Student: A tyrosine stands near the start of the target, the flagellar biosynthesis repressor FlbT, in a largely helical site rich in phenylalanine and leucine. What does such a site want from a 67-residue minibinder?

The target: MSYFRVIAFFHRFDFGPRKSAIAPICRRQCPLNQSSVYSANAAKYQRMGLKLTLKPGEKVAINGAVIVNGDRRVEFAVENHASILRERDIMQAEEANTPAKRIYLPVMMMALDSSMRGKVYAEFEQRLLEFTGAVTDPAALAACLKVSAEVANENYYKALSHCRTLIEFESERLPNVA

The starting binder: MEELIREIAELIKNKQAHKMLVQKLVLIILRKLREHVKESKELSEEKKERYLKMLKKAIKVFEKIVA

Tutor: Let's compare each step with the working design, the best so far. All structures and outcomes here come from computational prediction, not measurement.

Student: Does E2→Q make the binder bind better or worse?

Tutor: Neither; predicted binding is about the same. The helix 1 glutamate has no stable partner, while glutamine hydrogen-bonds to target D14 in a shifted pose. That brings no net gain, so E2 stays.

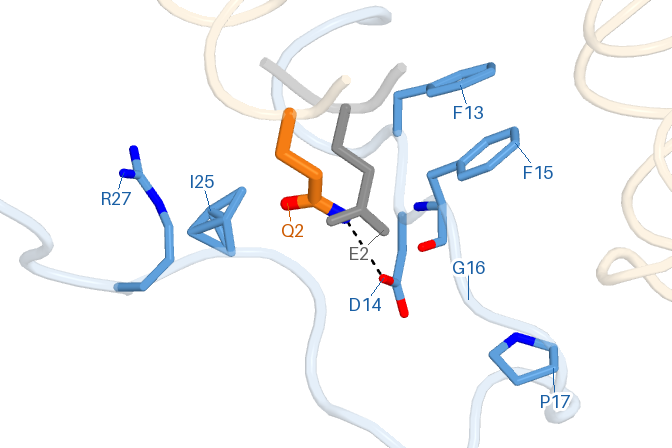
E2→Q near target F13, D14 and F15, with the old side chain gray, the new one orange and target residues blue. Each close-up shows one of several predicted models, with close polar atoms joined by dashes; only those that persist from model to model count as bonds in the text.

Student: In what direction, if any, does M54→D move binding?

Tutor: It is predicted to stay put. Methionine in helix 3 makes no lasting contact; aspartate meets target I7 as the pose shifts. The mutation isn't kept.

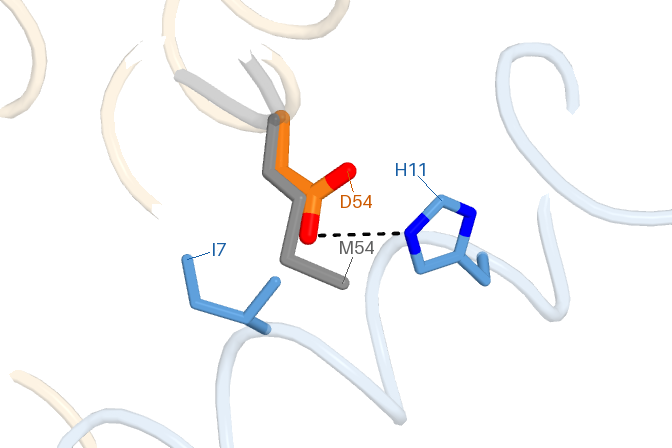
M54→D near target I7 and H11, with the old binder laid onto the new pose.

Student: Any benefit from M1→I + I28→D?

Tutor: None; it's a large predicted liability, and is dropped. Binder position 1 loosens from target P138, position 28 loosens from target T132, and the pose moves. Putting a charge beside a hydrophobic patch is a plausible cause, but neither mutation is tested alone.

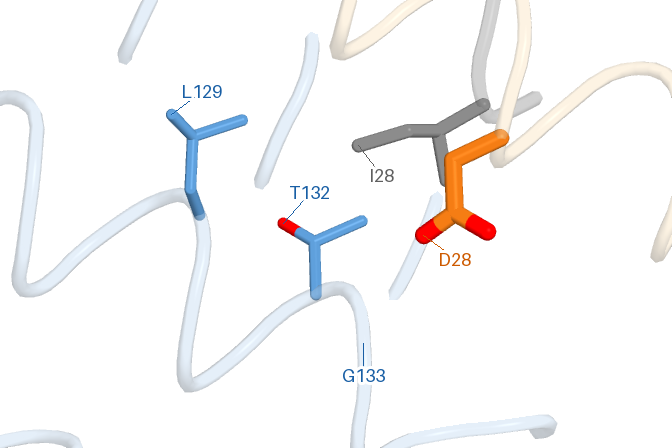
I28→D beside target L129, T132 and G133.

Student: Is binding lower or higher after L25→I?

Tutor: Higher, as modelled, so this becomes the working design. Isoleucine in helix 2 keeps leucine's contacts with target L128, L129 and T132 and adds L145. Branching nearer the backbone may fit this nonpolar patch better. The pose also adjusts, and the backbone of binder A17 hydrogen-bonds to target Y3.

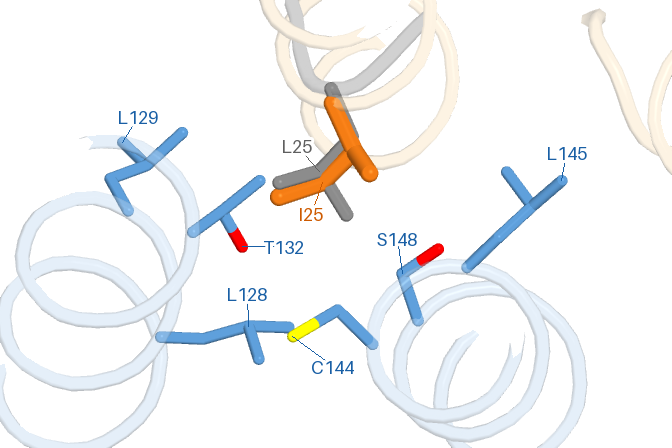
L25→I among target L128, L129, T132 and L145.

Student: Suppose I'm considering ordering V22→L + F62→L. Better or worse?

Tutor: Worse; predicted binding drops, and neither is kept. Binder position 22 adds target A149 to S148, while 62 trades a glancing touch on target V6 for Y3. Helix 1 loses contacts with target F10 and F15, which may outweigh those gains.

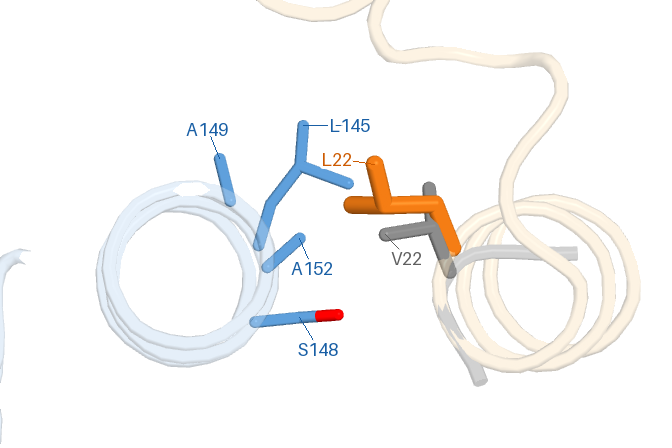
V22→L beside target L145, S148, A149 and A152.

Student: Which way does H18→Q + Y51→W move things?

Tutor: Neither way, by prediction. The loop glutamine sits closer against target Y3, and tryptophan in helix 3 reaches target F15 as well as F13. Other contacts come and go, and the working design stands.

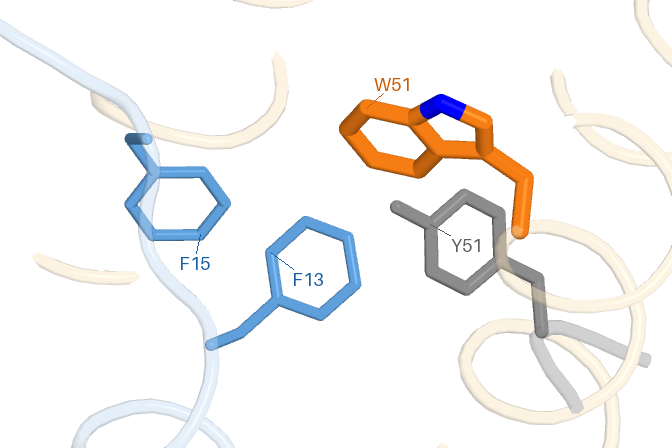
Y51→W beside target F13 and F15.

Student: Is anything gained by S40→D + I65→L?

Tutor: No predicted benefit, no harm. Binder loop position 40 has no regular partner either way. Position 65 eases away from target Y3, and binder Q23 loses its hydrogen bond there, apparently at little cost. Neither mutation is kept.

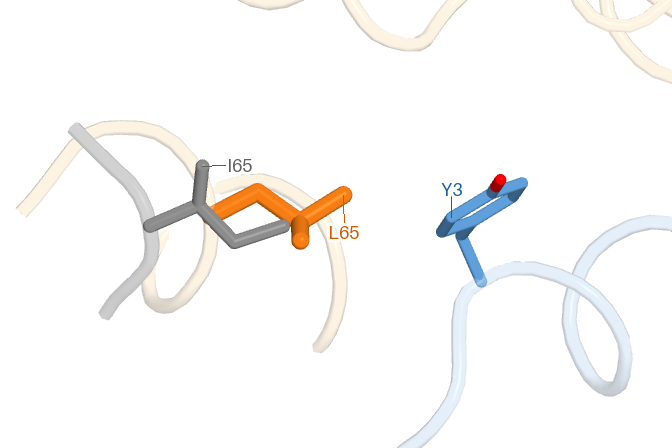
I65→L beside target Y3.

Student: Lower or higher with K57→N?

Tutor: Essentially the same in the prediction. Neither side chain holds onto the target from this helix 3 position here, which may explain the indifference. Lysine stays.

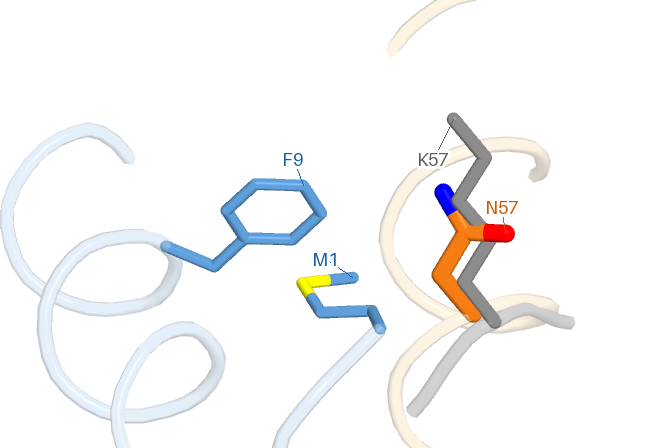
K57→N near target M1 and F9.

Student: Would I8→V + K15→G bind better or worse?

Tutor: Better; predicted binding improves, and both carry forward. Binder position 8 leaves target F10 and only grazes L145, while loop position 15 shows no persistent contact in this comparison. Elsewhere, binder L4 meets target P138, and binder R6 and A9 meet target F15 as other helix 1 contacts lapse. A smaller side chain and a more flexible loop may let that helix resettle, but the credit can't be divided.

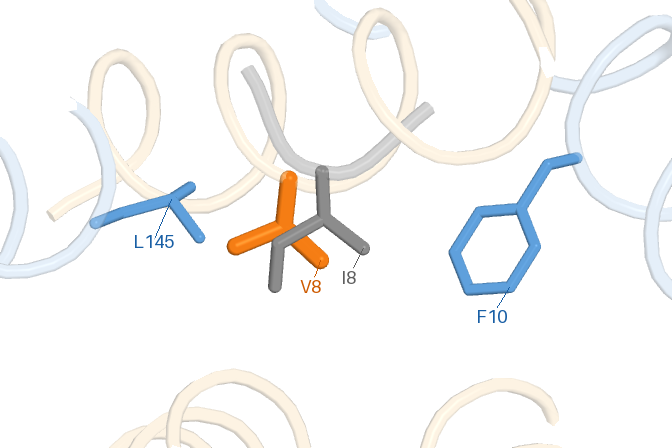
I8→V near target F10 and L145.

Student: Where does K19→S + H36→M take binding?

Tutor: Upward, as computed, and both join the working design. The loop serine only brushes target Y121 and A152, where lysine rests against A152. In helix 2, histidine's packing and backbone hydrogen bond with target T136 give way to methionine against target P138. A flexible nonpolar chain may suit the proline ring, though either mutation could be responsible.

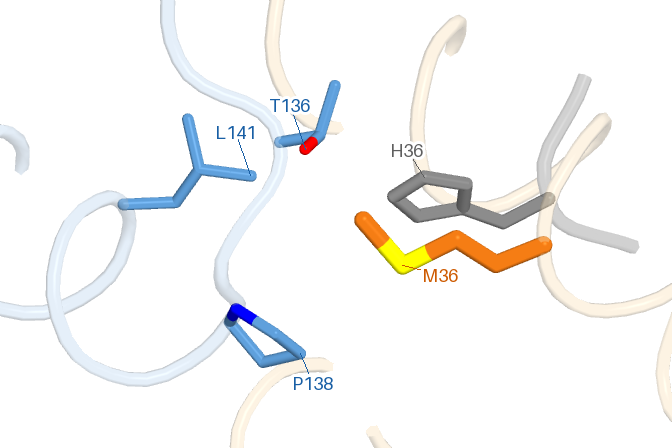
H36→M beside target T136, P138 and L141.

Student: Does K53→R help?

Tutor: No help or harm is predicted. Both side chains are positive, and neither engages the target from helix 3. Lysine remains.

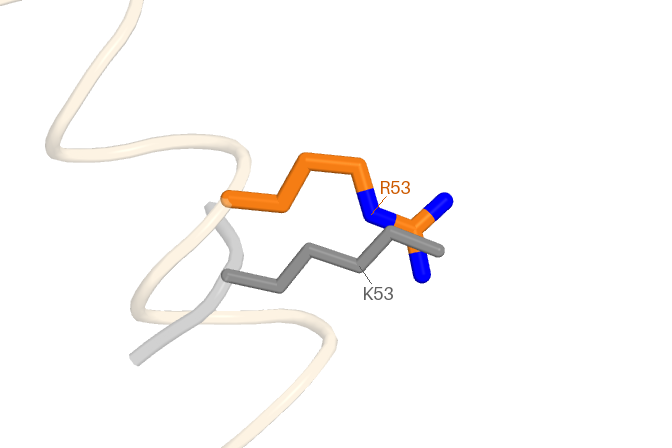
K53→R, with no target residue close enough to draw.

Student: Is binding lower or higher after K13→R?

Tutor: Neither; it's modelled as essentially unchanged. Arginine in helix 1 lies against target F10 and H11 as lysine does, and keeps the hydrogen bond to H11, which comes from the binder's backbone. The swap isn't adopted.

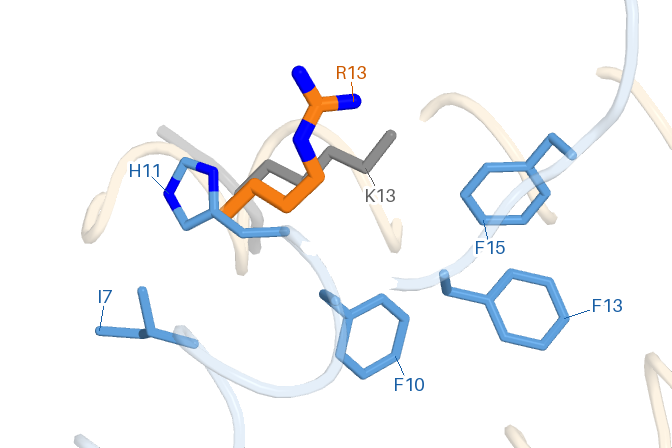
K13→R near target F10 and H11.

Student: Is I28→L + I65→L better or worse?

Tutor: About the same, by prediction, so neither is kept. Binder L28 preserves the contact with target T132, and L65 meets target Y3 where isoleucine grazes target M1. Alongside the aspartate step, this suggests that position 28 prefers a nonpolar residue, though both steps involve paired mutations.

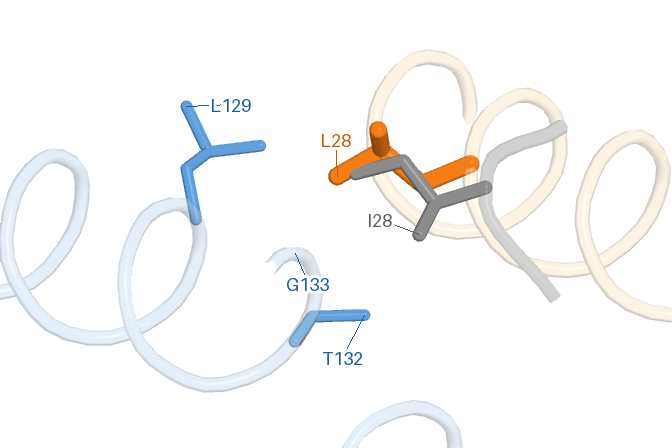
I28→L beside target L129, T132 and G133.

Student: In which direction does E10→W + A17→L push binding?

Tutor: Computed binding stays put. Binder position 10 swaps a salt bridge with target R18 for packing against it, while binder E7 picks up a bridge to R18, perhaps compensating. The loop leucine still touches target Y3 but loses alanine's backbone hydrogen bond. The working design is unchanged.

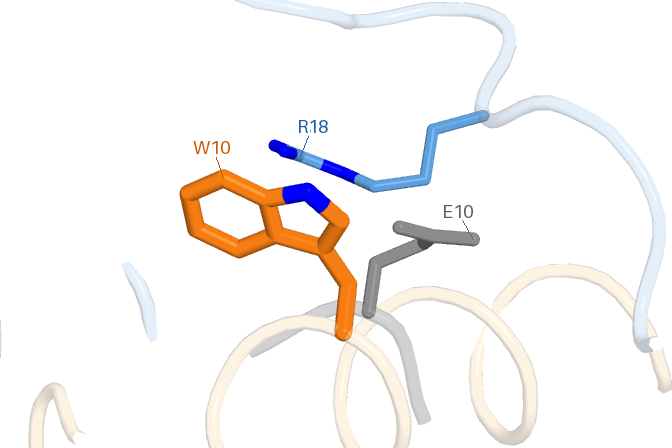
E10→W beside target R18.

Student: Any advantage in I12→R?

Tutor: None; it's a predicted liability. Isoleucine in helix 1 nestles against target V6 and F10, whereas arginine finds no stable partner. The pose shifts, and binder I5 and A9 lose target F15 and F10, respectively. A long, charged chain probably suits this oily surface poorly, so isoleucine stays.

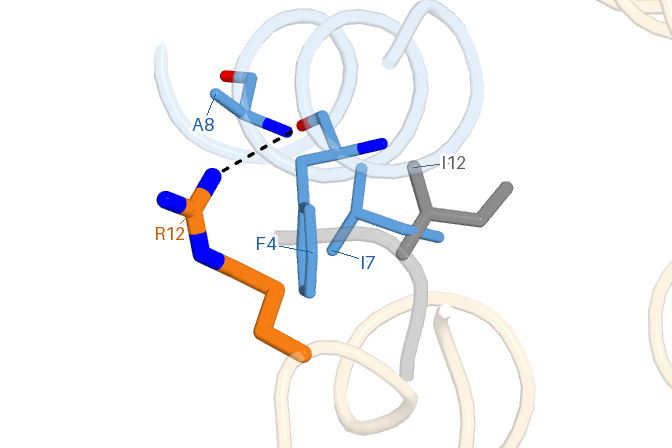
I12→R near target F4, I7 and A8, with the old binder laid onto the new pose.

Student: Does K64→F leave binding lower or higher?

Tutor: Neither, in the prediction. Lysine in helix 3 touches target M1 and phenylalanine doesn't, while binder R50 gains a hydrogen bond to the backbone of target D14. The lysine contact seems dispensable, but the mutation isn't kept.

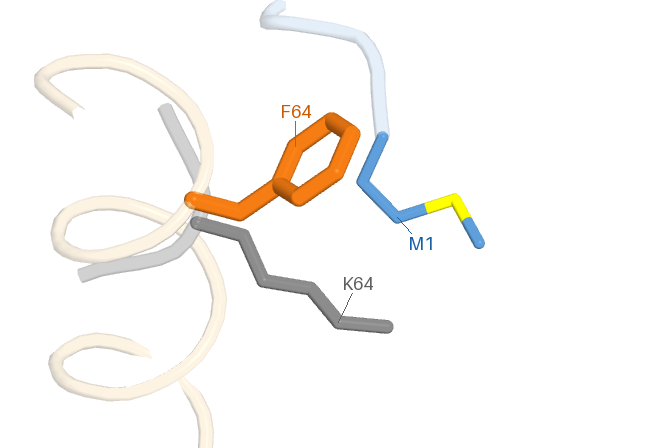
K64→F near target M1.

Student: Which design comes out best overall?

Tutor: The one carrying I8→V + K15→G + K19→S + L25→I + H36→M. Its predicted binding is far better than the starting binder's, and its interface is modelled with confidence.

Its sequence: MEELIREVAELIKNGQAHSMLVQKIVLIILRKLREMVKESKELSEEKKERYLKMLKKAIKVFEKIVA

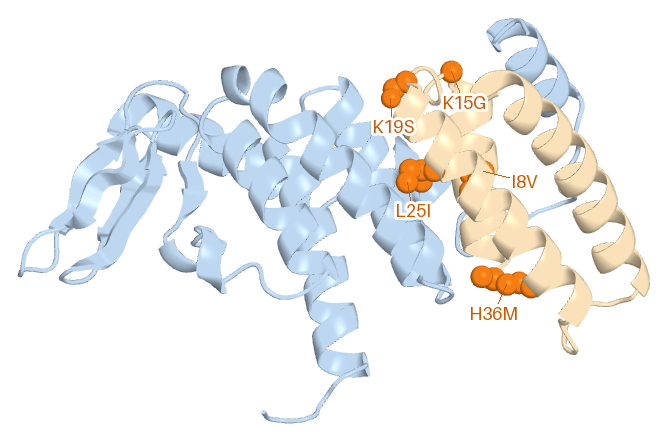
The whole final complex, with the target pale blue, the binder pale orange and side chains that differ from the start as orange spheres.

Student: So what does this target want?

Tutor: The predictions favor nonpolar side chains on two target surfaces. On one, binder L21, I25, I28 and I29 cover the patch around target L129, T132 and L145, with L4 and L11 alongside. Isoleucine over leucine at 25 is the only gain traced to a single mutation. On the other, binder I5, A9, I12 and M54 meet the cluster around target V6, F10 and F15.

Polar contacts frame these patches. The backbone of binder loop 15–17 hydrogen-bonds to target Y3, binder K32 bonds to the backbone of target G133 and V135, and binder E7 and E10 pair with target K146 and R18.

Within the binder, the predictions also favor V8 with G15, and S19 with M36, as pairs. They disfavor arginine at 12, aspartate at 28 together with isoleucine at 1, and leucines at both 22 and 62. An extra contact alone is no reason to expect tighter binding.